# Designing a minibinder for an anti-sigma factor antagonist

The target was an anti-sigma factor antagonist from Actinomycetota.

Target sequence: MNPAPFEATAAKLDDGVRVIAIRGELDLSTAADLEAPLEDAVAAGDSSVLIDLTGCEFIDSTGIALIVRAWQRLDGADGNGRLVICCPNEQVRRVLEITGLNLSIPIHDSRDESLAALRS

Starting binder sequence: MSAKERKRENLKEQHEESMKLHRKILKKAREALKNGTTEELKEARFDLDGVLVNADIIIDKARALDMEDFEKKLKNYKKDIEEIKRKIEEKLAQ

This is the structural model for those sequences.
């Protein structure tokens, strides 16, 4: 079995939402690839950010800590930044639940639901 | 009720909601220590790492809200989790 290569991609939608999409496994060895687009969003002062974990197959405490730090900086920096998560994968969602992120950061099953939450 | 008092109550509610899952994780971790397979021990270690992340988040929030007794309780809880994890790591090293 060949593990899928890790990929973190970022795009800004027409309405200003920044989407950061993850594919593969997010752990200590791949965290830097996610950190870069998160730092770009913080530096830009983005008010609406979606982390799309649809393609994320695995996440550990390192990946969670990175998302927490980004959320703290976006949600409290210079205004009312909003961060939501799209996570249809039940195993990854379980990690988010164990860490309690689901009680602080809205998590949705699809990109469409996530975008609707940011646009409301 | 003041905004700070509401935040304190919300934090306690978030902690209790997390504890529903965490109590199950702790029970499985203790069972794995008694008679678990290597894979069950690795799963327990992974889950406990997540519990420890949650503990740190709630401790930081409790400190920011001046909840000294709750913060101390959470730190003691964190120490208990760390000890269970240490025992799991000792078993995995055998």
């Amino acid at each position: 079995m060949n593990p899928a290569p890790f990929e973190a991609t970022a795009a800004k939608l027409d309405d200003g939402v920044r989407v950061i999409a993850i594919r593969g496994e997010l752990d200590l060895s791949t965290a830097a690839d996610l950190e870069a687009p998160l730092e770009d969003a913080v530096a830009a002062g983005d008010s609406s950010v979606l982390i799309d974990l649809t393609g994320c197959e695995f996440i550990d405490s390192t990946g969670i800590a990175l998302i927490v730090r980004a959320w703290q900086r976006l949600d409290g920096a210079d205004g009312n930044g909003r961060l939501v998560i799209c996570c249809p994968n039940e195993q990854v969602r379980r990690v988010l639940e164990i860490t309690g992120l689901n009680l602080s950061i809205p998590i949705h099953d699809s990109r469409d639901e996530s975008l609707a939450a940011l646009r409301s | 009720m003041s905004a700070k008092e509401r935040k304190r109550e919300n934090l306690k509610e978030q902690h209790e909601e997390s504890m529903k899952l965490h109590r199950k994780i702790l029970k499985k971790a203790r069972e794995a220590l008694k008679n678990g397979t290597t894979e069950e021990l690795k799963e327990a270690r992974f889950d406990l790492d997540g519990v420890l992340v949650n503990a740190d988040i709630i401790i930081d929030k409790a400190r920011a809200l001046d909840m000294e007794d709750f913060e101390k309780k959470l730190k003691n809880y964190k120490k208990d989790i760390e000890e269970i994890k240490r025992k799991i790591e000792e078993k995995l090293a055998q």

Every structure and outcome described here was computed, and none was checked by experiment.

1. The double replacement Ile25→Val + Val53→Phe was predicted to be advantageous, and this mutant became the parent sequence. On the binder's first helix, Val25 kept the contact that isoleucine had made with target Ile98. On the second helix, Val53 had rested against target Ser61 and Thr99, whereas the larger phenylalanine reached Ile64 and Ala65 as well as Thr99. Binder His22 also began to pack on target Ile98, while binder Ile57 lost touch with target Val68. An aromatic ring covering more nonpolar surface is a plausible source of the gain, although the two replacements were made together.

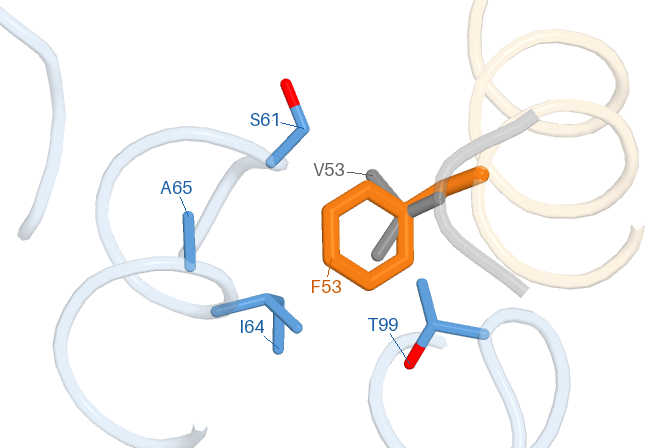
Val53→Phe beside target Ser61, Ile64, Ala65 and Thr99, with the old side chain in gray, the new one in orange and target residues in blue. Dashes in these pictures mark polar contacts in a single prediction; only those that persist from model to model count as bonds in the text.

2. With Ser18→Arg, the binder was predicted to bind much more weakly than the parent sequence. Ser18, on the first helix, had only grazed target Gly100 and Leu103, and the mutant had no reliable bound model. A long, charged side chain may be hard to accommodate there, but no new contacts were available to confirm that.

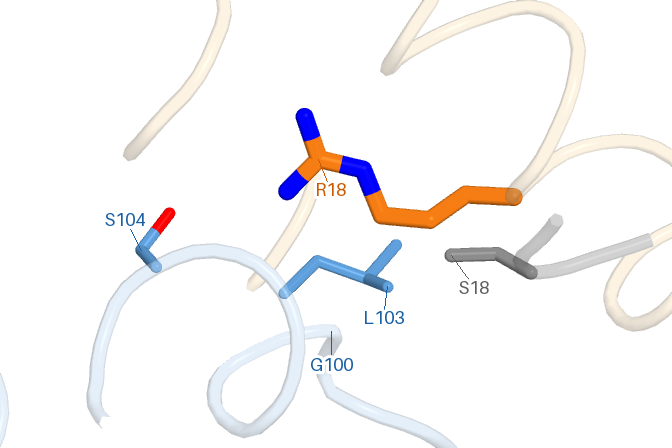
Ser18→Arg with target Gly100, Leu103 and Ser104.

3. Gly50→Ala + Phe53→Val, both on the second helix, scored far below the parent sequence. Gly50 had scarcely reached target Ile98 and Thr99, and alanine's methyl group now packed on Ile98. Valine at binder position 53 returned to target Ser61 and Thr99, giving up Ile64 and Ala65, while binder Ile57 regained target Val68. The recovered contacts apparently could not make up for the missing ring, though a cost from alanine could not be excluded.

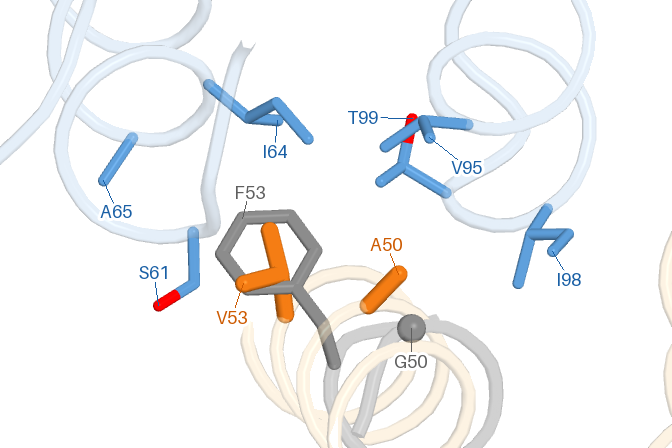
Phe53→Val and Gly50→Ala among target Ser61, Ile64, Ala65, Ile98 and Thr99.

4. The combination His22→Leu + Phe46→Tyr + Asp47→Tyr + Gly50→Asp was predicted to be severely damaging. In the parent sequence, binder His22 had hydrogen-bonded to the backbone of target Ile98, binder Phe46 had packed on target Phe58, Asp60 and Val95, and binder Asp47 had formed a salt bridge with target Arg94. Leucine's side chain cannot make that hydrogen bond, tyrosine cannot make the salt bridge, and aspartate at position 50 would bring a charge close to target Ile98. The mutant could not be placed with confidence, so these remained possible reasons only.

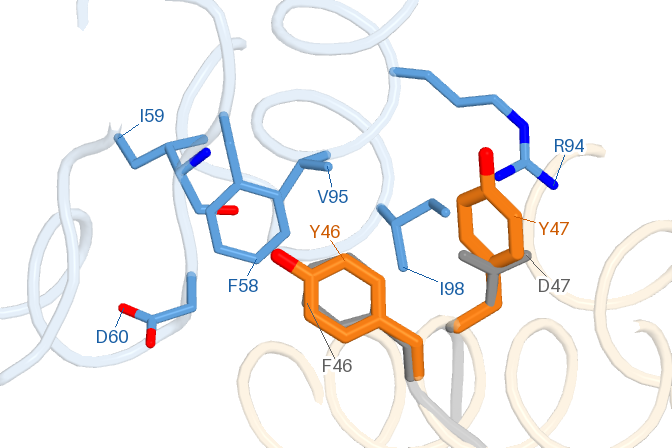
Phe46→Tyr and Asp47→Tyr laid onto the parent's pose, near target Phe58, Asp60, Arg94, Val95 and Ile98.

5. Gly50→His gave a mutant predicted to bind more tightly, and it was carried forward. Where glycine had offered almost nothing, histidine extended from the second helix to pack on target Asp60, Ser61, Val95, Ile98 and Thr99, and hydrogen-bonded to the backbone of Ser61. Binder Phe53 picked up target Ser61 too. This lone replacement suggested that the glycine had left a space with both nonpolar and polar edges, well suited to a flat ring that can also form hydrogen bonds.

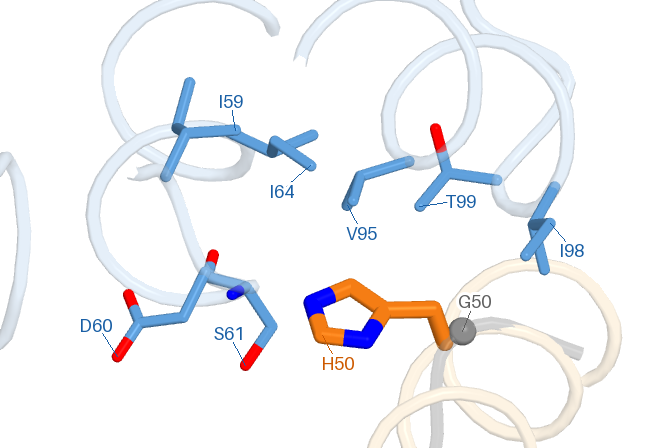
Gly50→His surrounded by target Asp60, Ser61, Val95, Ile98 and Thr99.

6. His50→Leu + Phe53→Val + Lys61→Gln + Glu68→Asp fell far below the parent sequence in score. Leu50 kept much of histidine's packing but lost target Asp60 and the hydrogen bond to target Ser61, and Val53 held only Ser61. Binder position 61 traded a glancing contact with target Ser104 for one with Trp71, while binder position 68, on the third helix, had no lasting contact either way. Elsewhere, binder Val25 and Asp47 slipped off target Ile98, although binder Gln14 gained a hydrogen bond to target Ser104 and binder Ile57 met target Val68. Removing both rings seemed the likeliest cause.

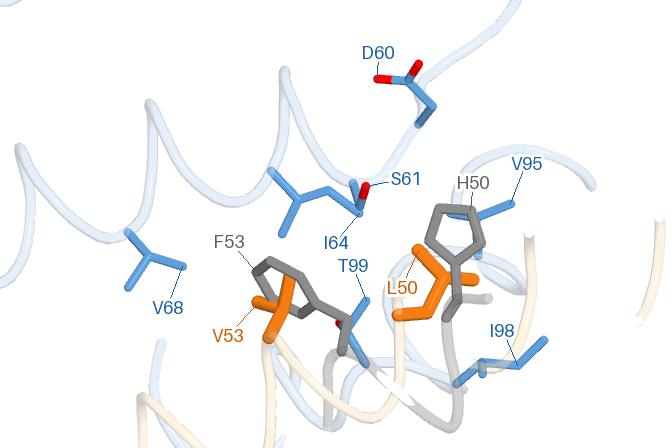
His50→Leu and Phe53→Val with target Asp60, Ser61, Ile64, Val95, Ile98 and Thr99.

7. Ser18→Arg, now in the parent sequence containing His50, was predicted to be highly damaging. This time there was a bound model, in which arginine packed on target Gly100 and Leu103, the residues serine had merely brushed. The contacts did not explain the loss. Still, the same result in two backgrounds argued against arginine here, and showed that touching more of the target need not improve a design.

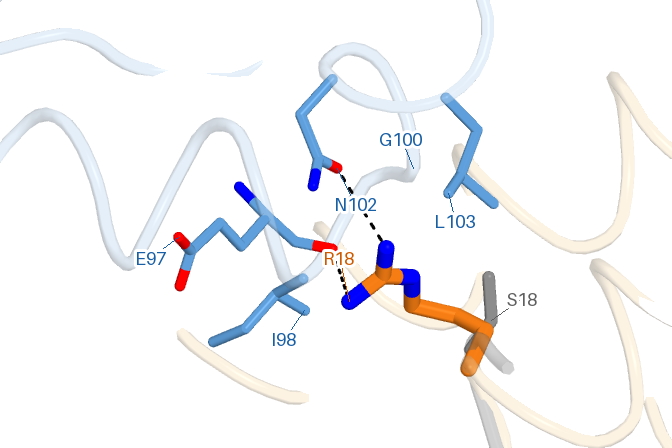
Ser18→Arg near target Glu97, Gly100, Asn102 and Leu103.

8. Much weaker binding was predicted for Ser18→Pro + Val25→Ala + Phe46→Met + Phe53→Tyr. No dependable pose emerged. Proline lacks the backbone hydrogen that a helix needs and may have distorted the first helix, while alanine would have less reach toward target Ile98. On the second helix, methionine removed the ring lying against target Phe58, and tyrosine added a hydroxyl to the ring beside target Ile64 and Ala65. Any of these could have contributed.

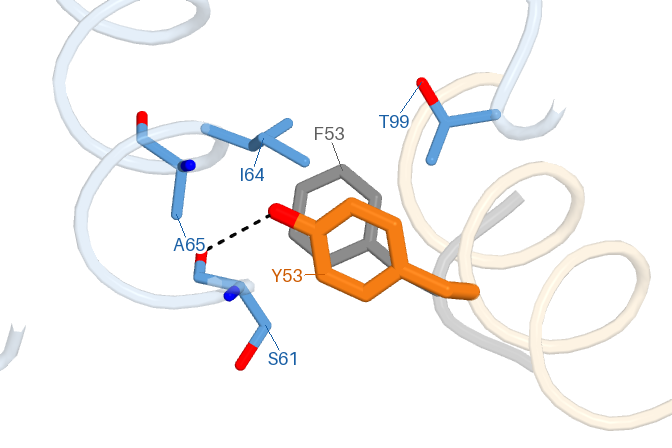
Phe53→Tyr with target Ser61, Ile64, Ala65 and Thr99.

9. The mutant carrying Glu17→Pro + Asp47→Ala scored far below the parent sequence. Binder Glu17 had packed on target Leu103, and binder Asp47 had paired with target Arg94 while touching Ile98. With no trustworthy model of the complex, a proline disrupting the first helix could not be distinguished from the loss of a salt bridge on the second.

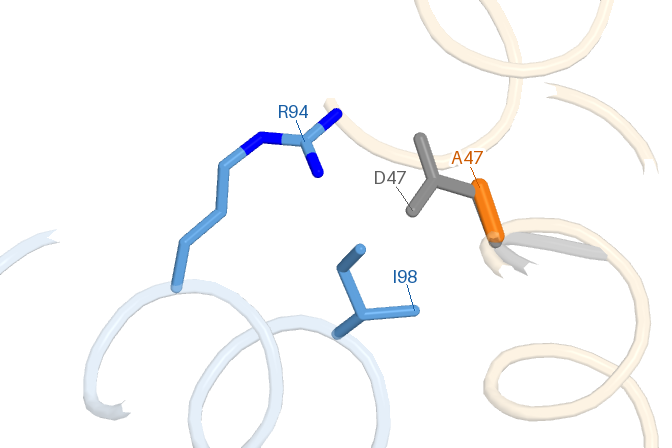
Asp47→Ala laid onto the parent's pose, beside target Arg94 and Ile98.

10. Lys28→Glu was predicted to be tolerated, scoring about level with the parent sequence, and was not kept. Lysine at this first-helix position had made no persistent contact, whereas glutamate formed a salt bridge with target Arg94. The charges were complementary, but Arg94 already had a partner in binder Asp47, and a salt bridge exposed to water often adds little.

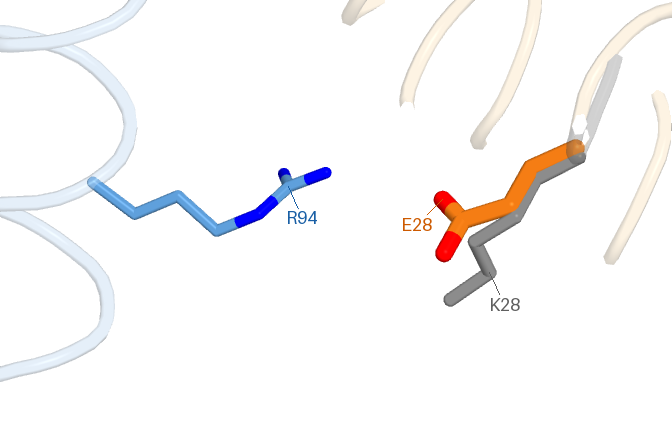
Lys28→Glu and target Arg94.

11. A large drop in predicted binding followed Phe46→Gln. Phenylalanine had spanned target Phe58, Asp60 and Val95, and glutamine retained only Phe58. Its neighbors on the second helix suffered as well: Asp47 came away from target Ile98, and His50 lost both its packing and its hydrogen bond with target Ser61. The ring therefore appeared to cover a largely nonpolar patch and also to steady the helix against the target, jobs that a flexible, polar side chain did poorly.

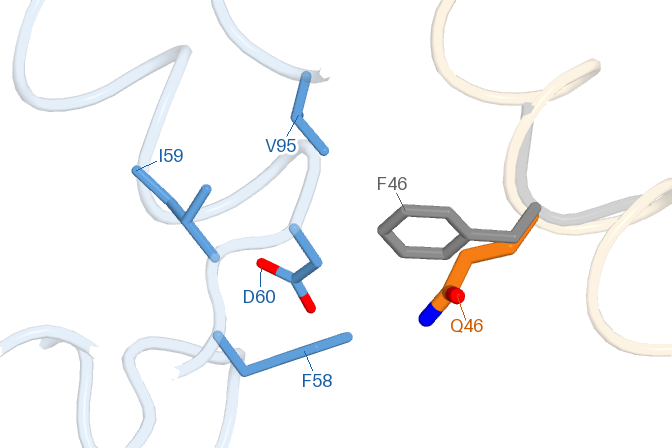
Phe46→Gln with target Phe58, Ile59, Asp60 and Val95.

12. Lys28→Glu + Val51→Ile + Ile57→Met + Asp80→Glu scored above the parent sequence and took its place. Binder Glu28 again bridged to target Arg94. On the second helix, Met57 packed on target Val68, which isoleucine had not steadily reached in the parent, while Ile51, like valine before it, only skimmed target Ile98. Position 80, on the third helix, stayed out of the interface. Since Glu28 alone had changed little, methionine's longer, flexible side chain was an appealing explanation, but it was never tested alone.

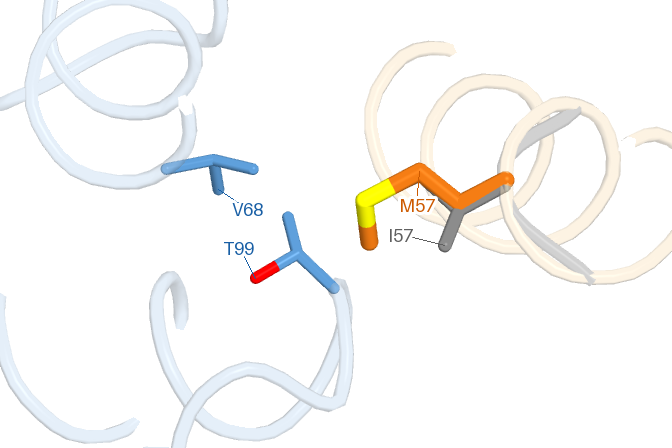
Ile57→Met beside target Val68 and Thr99.

13. For Leu21→Tyr + Asp47→Glu + His50→Tyr + Asn54→His, the prediction was much weaker binding. Binder Leu21 had packed on target Glu97 and Ile98, and binder Asn54 had hydrogen-bonded to the backbone of target Thr99. Each replacement enlarged a residue already in contact with the target, including the salt-bridging Asp47 and the closely surrounded His50. Crowding was a reasonable guess, though the mutant's placement was too uncertain to show it.

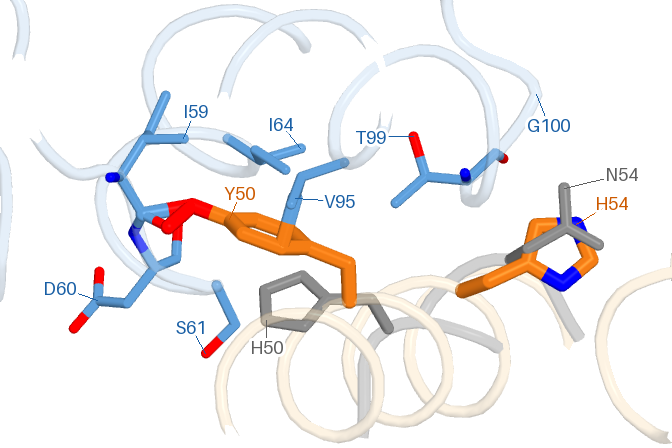
His50→Tyr and Asn54→His near target Asp60, Ser61, Val95, Thr99 and Gly100.

14. His22→Glu + Hi­s50→Leu + Phe53→Ala + Met57→Ile was predicted to be very damaging. The mutant lacked both histidines that had hydrogen-bonded to the target backbone, at Ile98 and Ser61. It also cut binder Phe53, which by now reached target Val68 too, down to a methyl group, and undid the methionine contact with Val68. No convincing complex was obtained, consistent with several supports being removed at once.

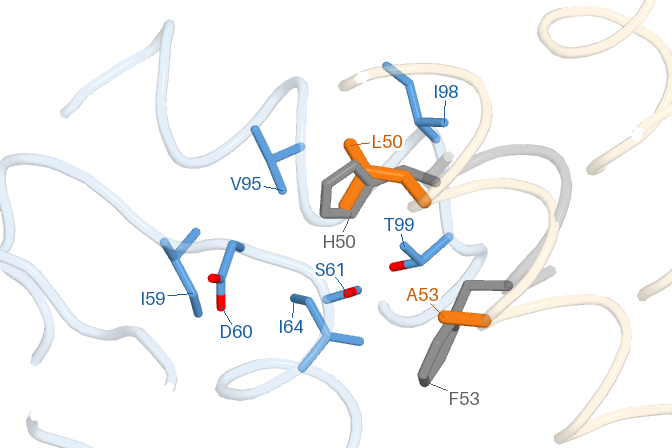
His50→Leu and Phe53→Ala with target Asp60, Ser61, Ile64, Val95 and Thr99.

15. The parent sequence scored far above the mutant with His22→Tyr + Phe53→Leu + Asn54→Met + Lys61→His. Binder His22 and Asn54 had bonded to the backbone of target Ile98 and Thr99. Tyrosine would put its polar group farther out than histidine, methionine is a poor hydrogen-bond partner, and leucine offers less surface than phenylalanine. Binder Lys61 had had little contact to lose. Without a reliable pose, the blame could not be divided.

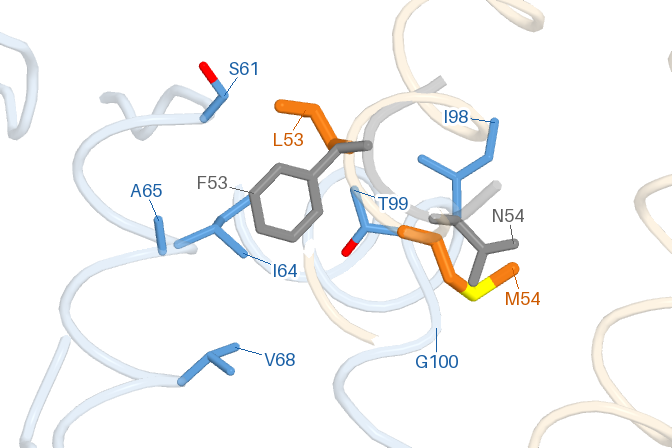
Phe53→Leu and Asn54→Met among target Ser61, Ile64, Ala65, Val68 and Thr99.

16. Lys61→Gln + Glu68→Asp was predicted to be tolerated, with no clear change, and the parent sequence stayed. Binder position 61 lost its faint contact with target Ser104, and binder position 68 remained away from the target. Both replacements had appeared in mutant 6, so their neutrality here pointed to the changes at positions 50 and 53 as the cause of that earlier drop.

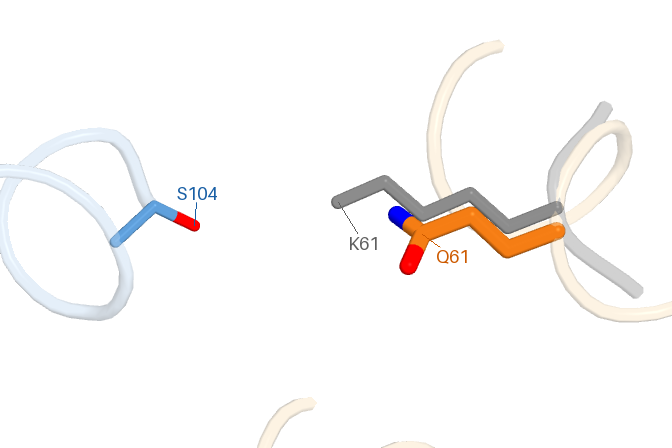
Lys61→Gln and target Ser104.

17. Leu21→Phe + Phe46→Tyr + His50→Lys + Lys61→Phe was predicted to bind far more weakly. Its bound position was uncertain, leaving only the old contacts as a guide. Lysine would place a positive charge where His50 had fitted against target Val95 and Ile98, tyrosine would add a hydroxyl near target Phe58 and Asp60, and Phe21 would need more room beside target Glu97 and Ile98. Phe61 put a nonpolar ring at the interface's margin. No individual effect could be isolated.

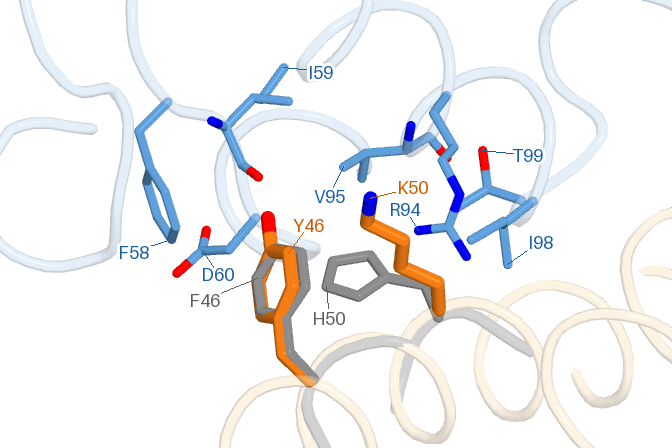
His50→Lys and Phe46→Tyr laid onto the parent's pose, with target Phe58, Asp60, Val95, Ile98 and Thr99.

18. Phe53→Leu scored below the parent sequence, though less steeply than the other losses. Leucine kept target Ser61 and Ile64 but missed Ala65, Val68 and Thr99. Binder Met57 gained a contact with target Thr99, while binder His22 stopped packing on target Ile98. Being hydrophobic was apparently not enough here, and the breadth of the phenyl ring seemed to matter.

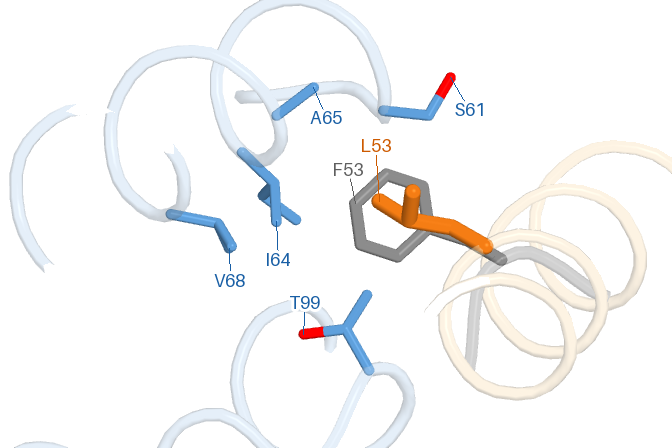
Phe53→Leu with target Ser61, Ile64, Ala65, Val68 and Thr99.

The best design was mutant 12, which scored far above the starting binder and had a confidently predicted interface. It carried Ile25→Val + Lys28→Glu + Gly50→His + Val51→Ile + Val53→Phe + Ile57→Met + Asp80→Glu.

Final binder sequence: MSAKERKRENLKEQHEESMKLHRKVLKEAREALKNGTTEELKEARFDLDHILFNADMIIDKARALDMEDFEKKLKNYKKEIEEIKRKIEEKLAQ

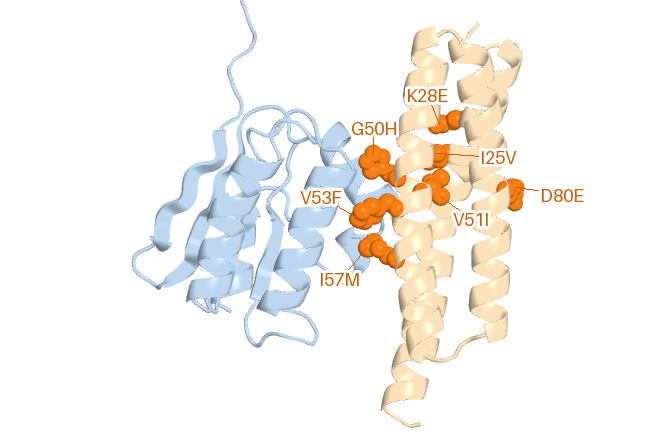
The final complex, with the target in pale blue, the binder in pale orange and side chains that differ from the start as orange spheres.

Above all, the predictions favored three rings along the binder's second helix, each supported by a single replacement. Phe46 covered target Phe58, Asp60 and Val95. His50 filled the space between target Ser61 and Ile98 and bonded to the Ser61 backbone. Phe53 spread across target Ile64, Ala65, Val68 and Thr99.

Around that core, with less direct evidence, the favored design kept binder His22 and Asn54 as hydrogen-bond partners for the backbone of target Ile98 and Thr99. It placed nonpolar Leu21 and Val25 against target Ile98, and Met57 against target Val68. Binder Gln14 and Glu17 rested on target Leu103, and acidic Asp47 and Glu28 faced target Arg94, although Glu28 added little alone. Binder positions 61 and 68 accepted mild changes.

The predictions disfavored arginine at binder position 18, glutamine at 46 and smaller aliphatic side chains at 53. Prolines in the first helix, further substitutions of His50 and exchanges of the polar contacts at 22, 47 and 54 appeared only in combinations, but all of those scored poorly, so the predictions favored avoiding them as well.